A lone tryptophan stands out in this binding site on EspG, an ESX secretion-associated protein from Streptomyces. Around it lie helices rich in alanine and glycine, edged with acidic side chains.

The target sequence: MRTVITVWPDGAEELRGWLLDAPELRGRIHRDEPATPRSGAMGPATDALIALLEPGGVAAVFAGATVAWVQSRRSNHTITVTRSDGSTIEITTRQTRNLSPQELAELAERLARPPEEDPPA

The starting binder, a 77-residue minibinder: DNYLKLSSDDYLLIIKYIFEFVSNNKDYKLAKDDEKYFKKFLKDVVKYIEKKFGKGFDKKVIRFIERILKFIIKAAN

Predicted starting complex, target first:
Amino acid sequence: MRTVITVWPDGAEELRGWLLDAPELRGRIHRDEPATPRSGAMGPATDALIALLEPGGVAAVFAGATVAWVQSRRSNHTITVTRSDGSTIEITTRQTRNLSPQELAELAERLARPPEEDPPA
Amino acid sequence: DNYLKLSSDDYLLIIKYIFEFVSNNKDYKLAKDDEKYFKKFLKDVVKYIEKKFGKGFDKKVIRFIERILKFIIKAAN
């Protein structure tokens, strides 16, 4: 399951190094080279990673580590996680610091669970 | 022993219990620089979660718990 992670305002490389401390994620976290520079943006190109995940322990390690990373930032960071079906999950440092343990676990579950497959309309 | 096979949902439930335990045991930060304390803390977390599941875990599951705990501790100030 291919997952794209964008990090704002910066920090994708730091997140990649963080995730690679887990042997389960070795060889699964890649830097995404932007295909097109963002037009009209005043900031740098979007920092992005590609995660090649499997359901179960690999996806769970990814989710738990990512939540911990974003929570640890000294300034507010925003992670947008785009799943293989095109759905997105947005996570901020401020959000994770205000969530209960159960809500943090639900966020991790959303990050790790594969998207539900619906029949075409 | 591979008898205790866990589903994807079970791994996510383990993460829930890890977050819960850590929120109730603020002393986990002492594990950042104290390997002996970390090993004790890990054992306590594993016991807590095994009680919730009603069964013991194999080495693969315990290593998963250890991994998540190390990220949480690394993230602490």

The binder meets the target through its first and fourth helices. Every structure and every effect on binding described here is predicted by computation, and none is measured.

## Design 1: two helices

I15M+R67H+F71L is predicted to be severely damaging. In the starting binder, Ile15 rests on target Ala60, Arg67 forms a salt bridge with target Glu24, and Phe71 lies against target Trp18, Asp21, Ala22 and Ala65. The altered binder cannot be placed reliably, so no one change can be blamed. The start remains the running best.

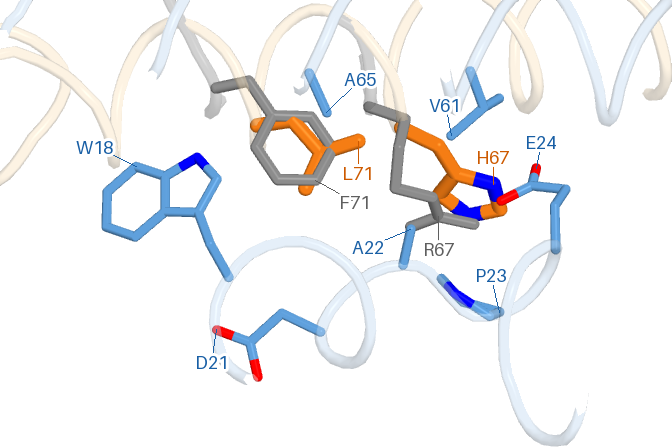
F71L and R67H near target Trp18, Ala22 and Glu24, with old side chains gray, new ones orange and target residues blue. Here and below, any dashes link polar atoms that lie close in one sampled model; a bond that most other predictions lack is treated as absent in the text.

## Design 2: position 12

L12Y is expected to help, and becomes the running best. The leucine touches target Glu109 and Ala112, whereas the tyrosine spans Ala60, Ala108 and Glu109. Alanines leave room for a broad ring, which probably lets it bridge two target helices. Binder Tyr11 and Ile15 also gain packing, although binder Ser8 loses its hydrogen bond to the backbone of target Gly56.

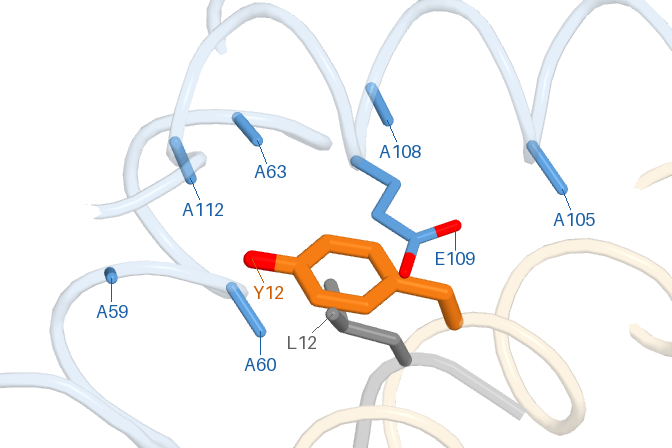
L12Y beside target Ala60, Ala108, Glu109 and Ala112.

## Design 3: glutamates and a histidine

With K16E+R67E+I68H, predicted binding is reduced, and the changes are dropped. Binder position 16 loses a hydrogen bond to target Gln102, while His68 settles against target Gly64. Binder Glu67 puts a negative charge beside target Glu24, turning a salt bridge into a likely repulsion.

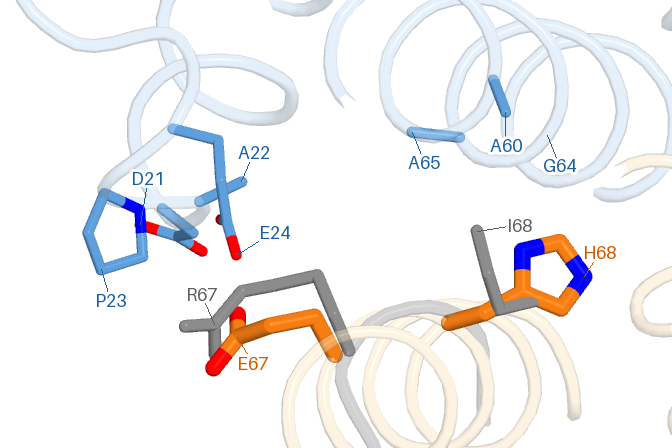
R67E and I68H near target Glu24, Ala60 and Gly64.

## Design 4: positions 20, 23 and 71

E20T+S23Y+F71A is expected to hurt badly and is discarded. Binder Thr20 and Tyr23 only graze target Pro101. Binder Ala71 still touches target Trp18 and Ala65 but no longer reaches Asp21 or Ala22. The space vacated by the ring is a plausible cause, though it is not tested alone.

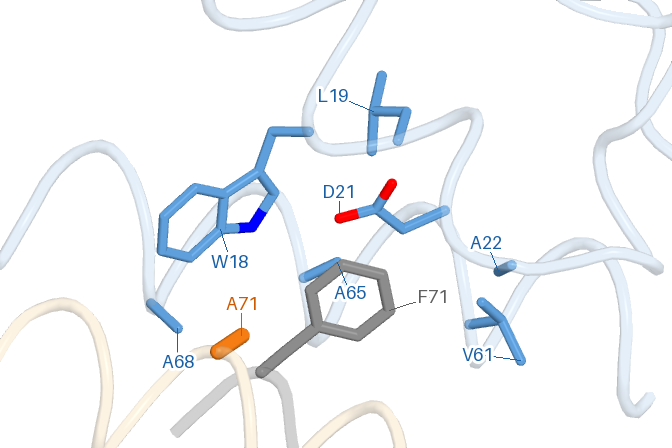
F71A among target Trp18, Asp21, Ala22 and Ala65.

## Design 5: positions 8, 16 and 67

S8E+K16A+R67T is predicted to be advantageous and gives a new running best. Binder Glu8 restores the hydrogen bond to the backbone of target Gly56 and pairs with target Arg113. Binder Thr67 replaces the salt bridge to target Glu24 with a hydrogen bond, still packing against Ala22 and Val61. Binder Ala16 gives up most of the lysine's contacts, which suggests they are dispensable.

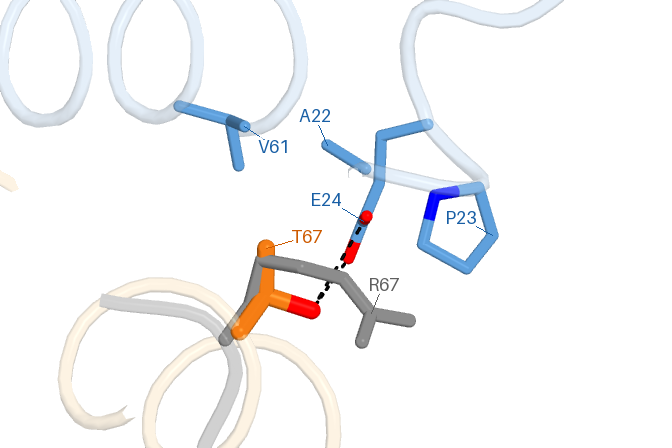
R67T beside target Ala22, Glu24 and Val61.

## Design 6: a loop lysine

Predicted binding is essentially unchanged by K55A. Neither side chain at this binder loop position makes lasting contact with the target, and the lysine stays.

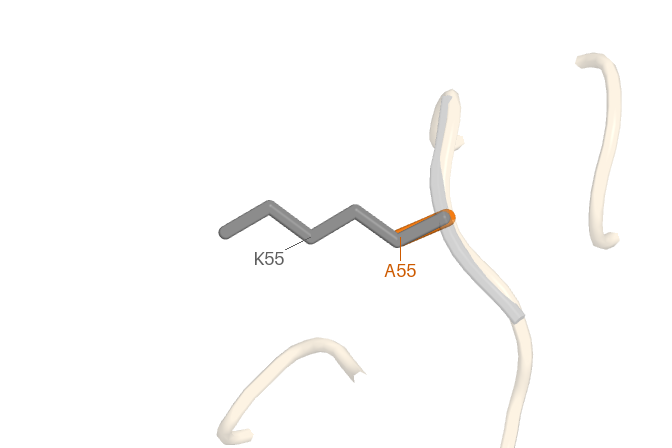
K55A, with no target residue close enough to draw.

## Design 7: a helical valine

V61G is predicted to be tolerated but is not kept. Glycine can weaken a helix, yet no cost shows at this position in the binder's fourth helix, where neither residue engages the target.

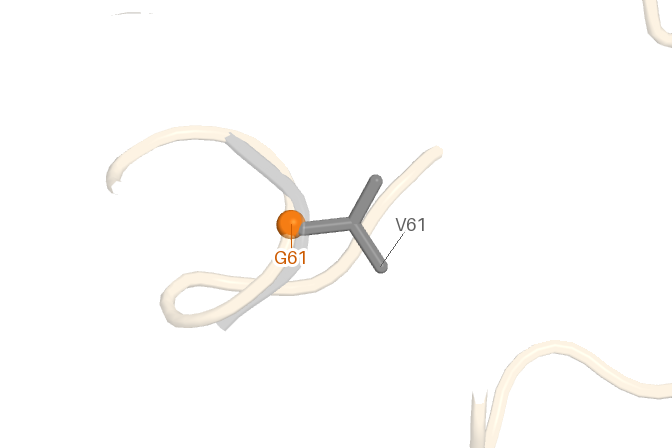
V61G, with no target residue within drawing range.

## Design 8: positions 9, 27 and 68

Predicted binding is improved by D9S+D27E+I68M, and all three changes carry forward. Binder Ser9 removes a negative charge near target Glu109, at the price of a salt bridge to Arg113. Flexible Met68 keeps the isoleucine's contact with target Val61 and extends over Gly64, where the lack of a side chain leaves room. Either change could contribute, while binder position 27 stays off the interface.

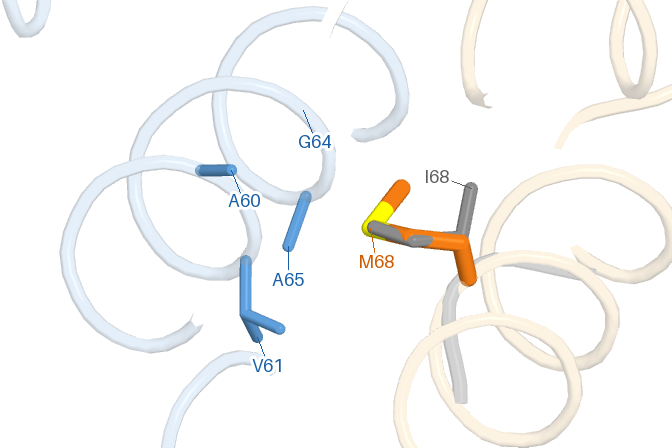
I68M next to target Val61 and Gly64.

## Design 9: positions 8, 19 and 63

E8Q+F19L+R63V leaves predicted binding about unchanged and is not adopted. Binder Gln8 holds the same hydrogen bond to target Gly56, so a charge seems unnecessary there. Binder Leu19 covers target Pro101 and Leu104 as the phenylalanine does, and position 63 only brushes the target with either side chain.

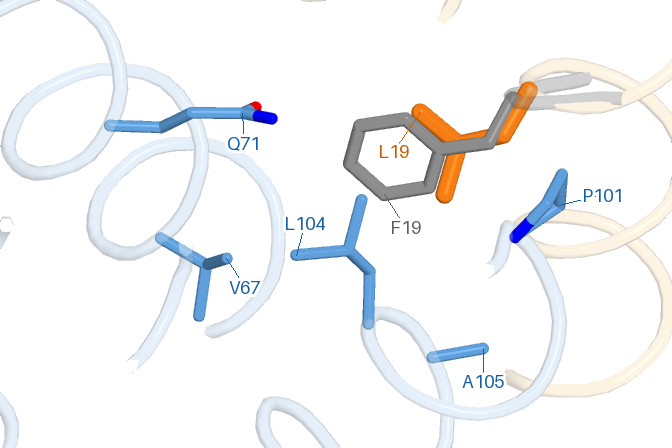
F19L near target Pro101 and Leu104.

## Design 10: positions 19, 20 and 64

F19M+E20T+F64Q is predicted to be tolerated, and the running best stands. Binder Met19 and Thr20 preserve the packing around target Pro101. Binder Gln64 keeps target Gly57 and Val61 and trades Ala60 for Glu24. Its neighbours at 67 and 68 lose some packing, with no evident overall cost.

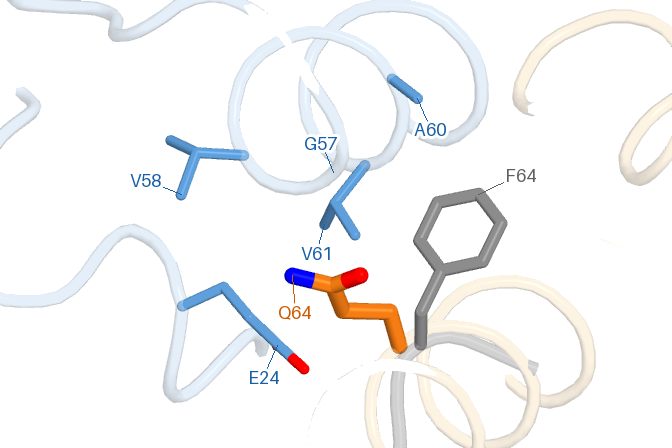
F64Q beside target Glu24, Gly57, Ala60 and Val61.

## Design 11: positions 12, 19 and 75

Y12K+F19Y+A75I is expected to hurt severely and is set aside. No dependable complex emerges, so the explanation is conjecture. Binder Lys12 removes the ring from the target's alanines, Tyr19 adds a hydroxyl near a nonpolar patch, and Ile75 may crowd target Ala68.

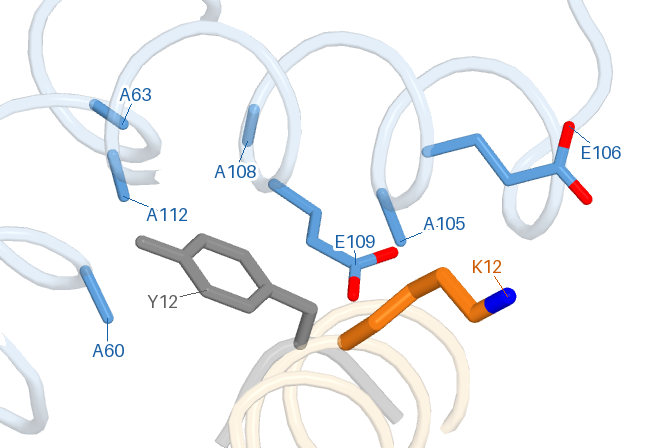
Y12K near target Ala60, Ala108 and Glu109.

## Design 12: positions 26, 45 and 68

K26P+V45A+M68Q is predicted to be damaging and is not kept. Binder Gln68 exchanges packing on target Val61 for hydrogen bonds to the backbone of Ala60 and Val61, and binder Phe64 slips off target Gly57. The other two changes lie away from the target, but a proline in the binder's second helix could disturb its fold.

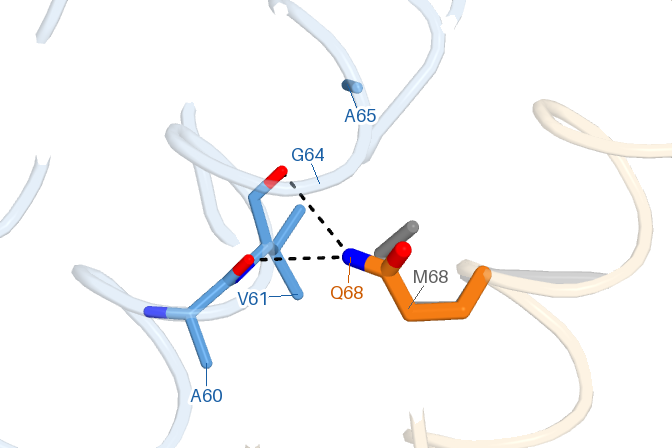
M68Q alongside target Ala60, Val61 and Gly64.

## Design 13: the first helix

Predicted binding is sharply reduced by E8P+Y12L+E20S, which is rejected. Binder Pro8 loses the hydrogen bond to target Gly56, while Ser20 still touches target Pro101. Binder Leu12 reaches all of the tyrosine's partners, but Ile15 loses target Ala105. This reverses the helpful change of design 2, though the proline may account for part of the loss.

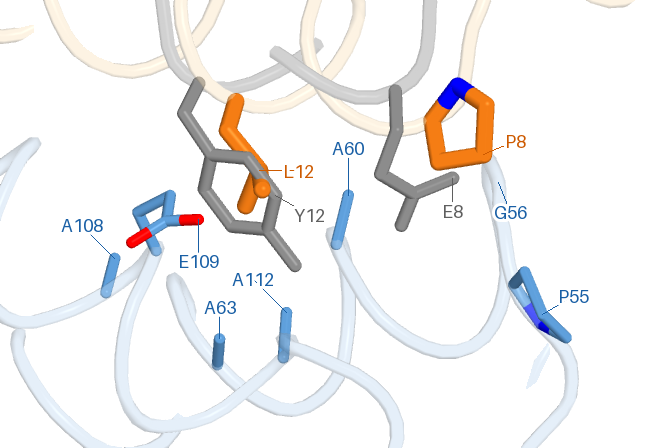
Y12L and E8P near target Pro55, Gly56, Ala60 and Ala108.

## Design 14: a charge reversal

With D44K, predicted binding is virtually unchanged. This position in the binder's third helix has no stable target contact with either charge, and the aspartate is retained.

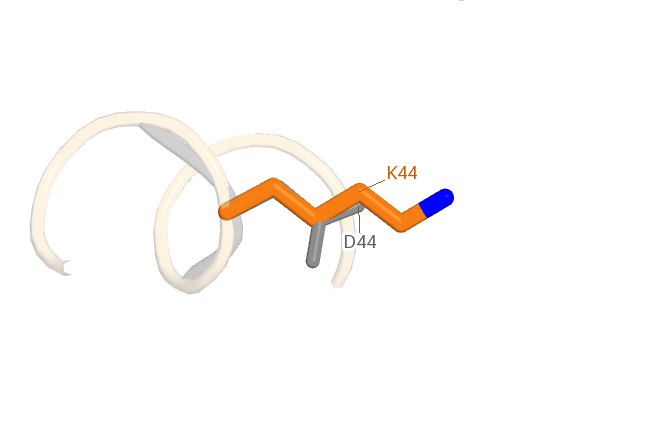
D44K, with no target residue near enough to show.

## Design 15: positions 1, 5 and 48

D1S+K5V+Y48F is expected to help and becomes the running best. None of these binder positions is in sustained contact with the target, before or after, so the contacts do not explain the gain.

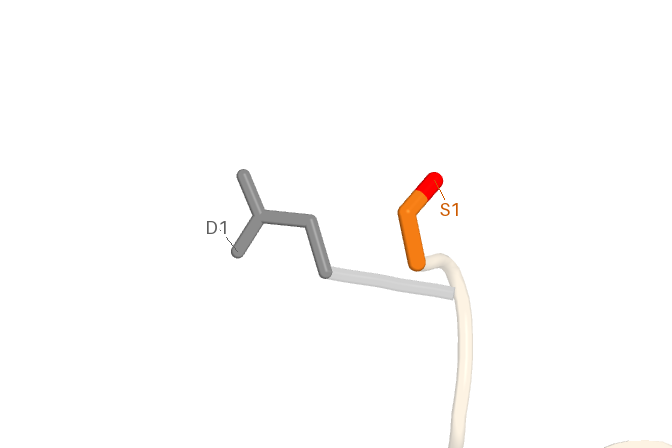
D1S, with no target residue in drawing range.

## Design 16: positions 23, 45 and 68

S23E+V45A+M68Q is predicted to be tolerated, without displacing the running best. Binder Glu23 packs against target Pro101, and Gln68 keeps target Gly64 but loses Val61. Since V45A and M68Q also appear in design 12, suspicion for that loss shifts toward K26P, although the background differs and Glu23 may compensate here.

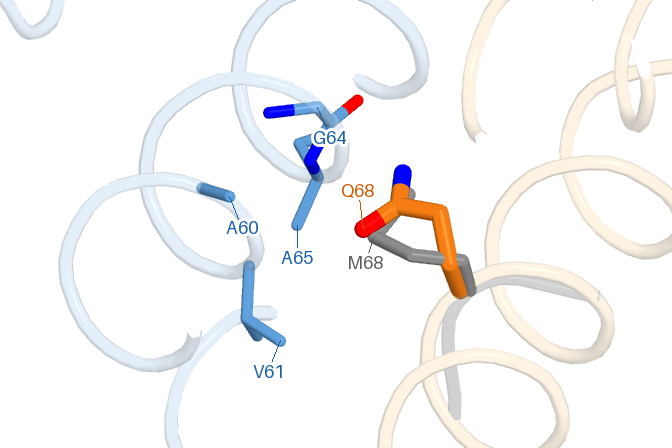
M68Q near target Val61 and Gly64.

## Design 17: positions 12, 67 and 71

Y12N+T67V+F71L is predicted to be very damaging and is dropped. The binder finds no reliable placement. It has lost the rings that face target Ala60 and Trp18, along with the hydroxyl that bonds to target Glu24, and these effects cannot be separated.

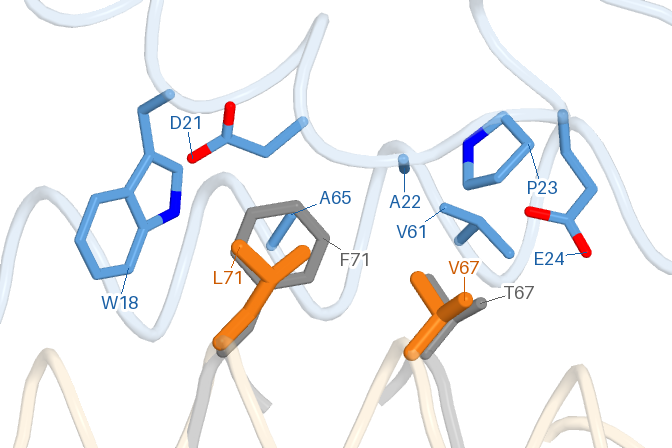
F71L and T67V near target Trp18, Ala22 and Glu24.

## Design 18: positions 20, 67 and 71

With E20H+T67D+F71Y, predicted binding is greatly reduced, and the running best holds. Binder His20 keeps target Pro101. Tyr71 gains hydrogen bonds to the target backbone at Trp18, Leu19 and Ala22 but loses its packing on Asp21. Binder Asp67 sets like charge against target Glu24, as in design 3. That repulsion, or the cost of burying the tyrosine hydroxyl, may outweigh the new bonds.

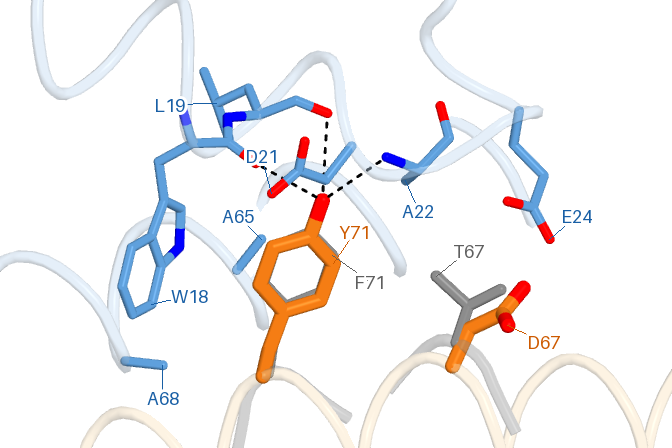
F71Y and T67D among target Trp18, Leu19, Ala22 and Glu24.

## What the target wants

The overall best is design 15, which combines the changes of designs 2, 5, 8 and 15. Its modelled interface is confident, and its predicted binding is greatly improved over the start.

Its sequence: SNYLVLSESDYYLIIAYIFEFVSNNKEYKLAKDDEKYFKKFLKDVVKFIEKKFGKGFDKKVIRFIETMLKFIIKAAN

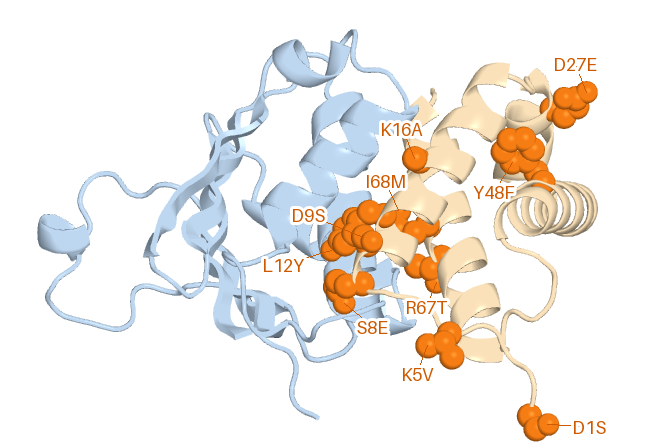
The final complex, with the target pale blue, the binder pale orange and side chains that differ from the start as orange spheres.

On the binder's first helix, the predictions favor tyrosine at 12, lying across target Ala60, Ala108 and Ala112, the only gain traced to a single change. Tyr11 and Ile15 pack beside it. Position 8 suits glutamate or glutamine, bonded to the backbone of target Gly56, and position 19 accepts phenylalanine, leucine or methionine against target Pro101 and Leu104.

On the fourth helix, they favor phenylalanine at 71 beside target Trp18. Every replacement falls in a much poorer design, though always with other changes. Binder Lys74 and Ala75 flank that tryptophan, the lysine pairing with target Asp21. Position 67 suits a hydrogen-bond donor for target Glu24, such as threonine. Phe64 and Met68 cover the surface around target Val61, though glutamine can be tolerated at either position.

The predictions argue against an acid at binder position 67, against giving up the rings at 12 and 71, and, more tentatively, against proline in the binder's helices.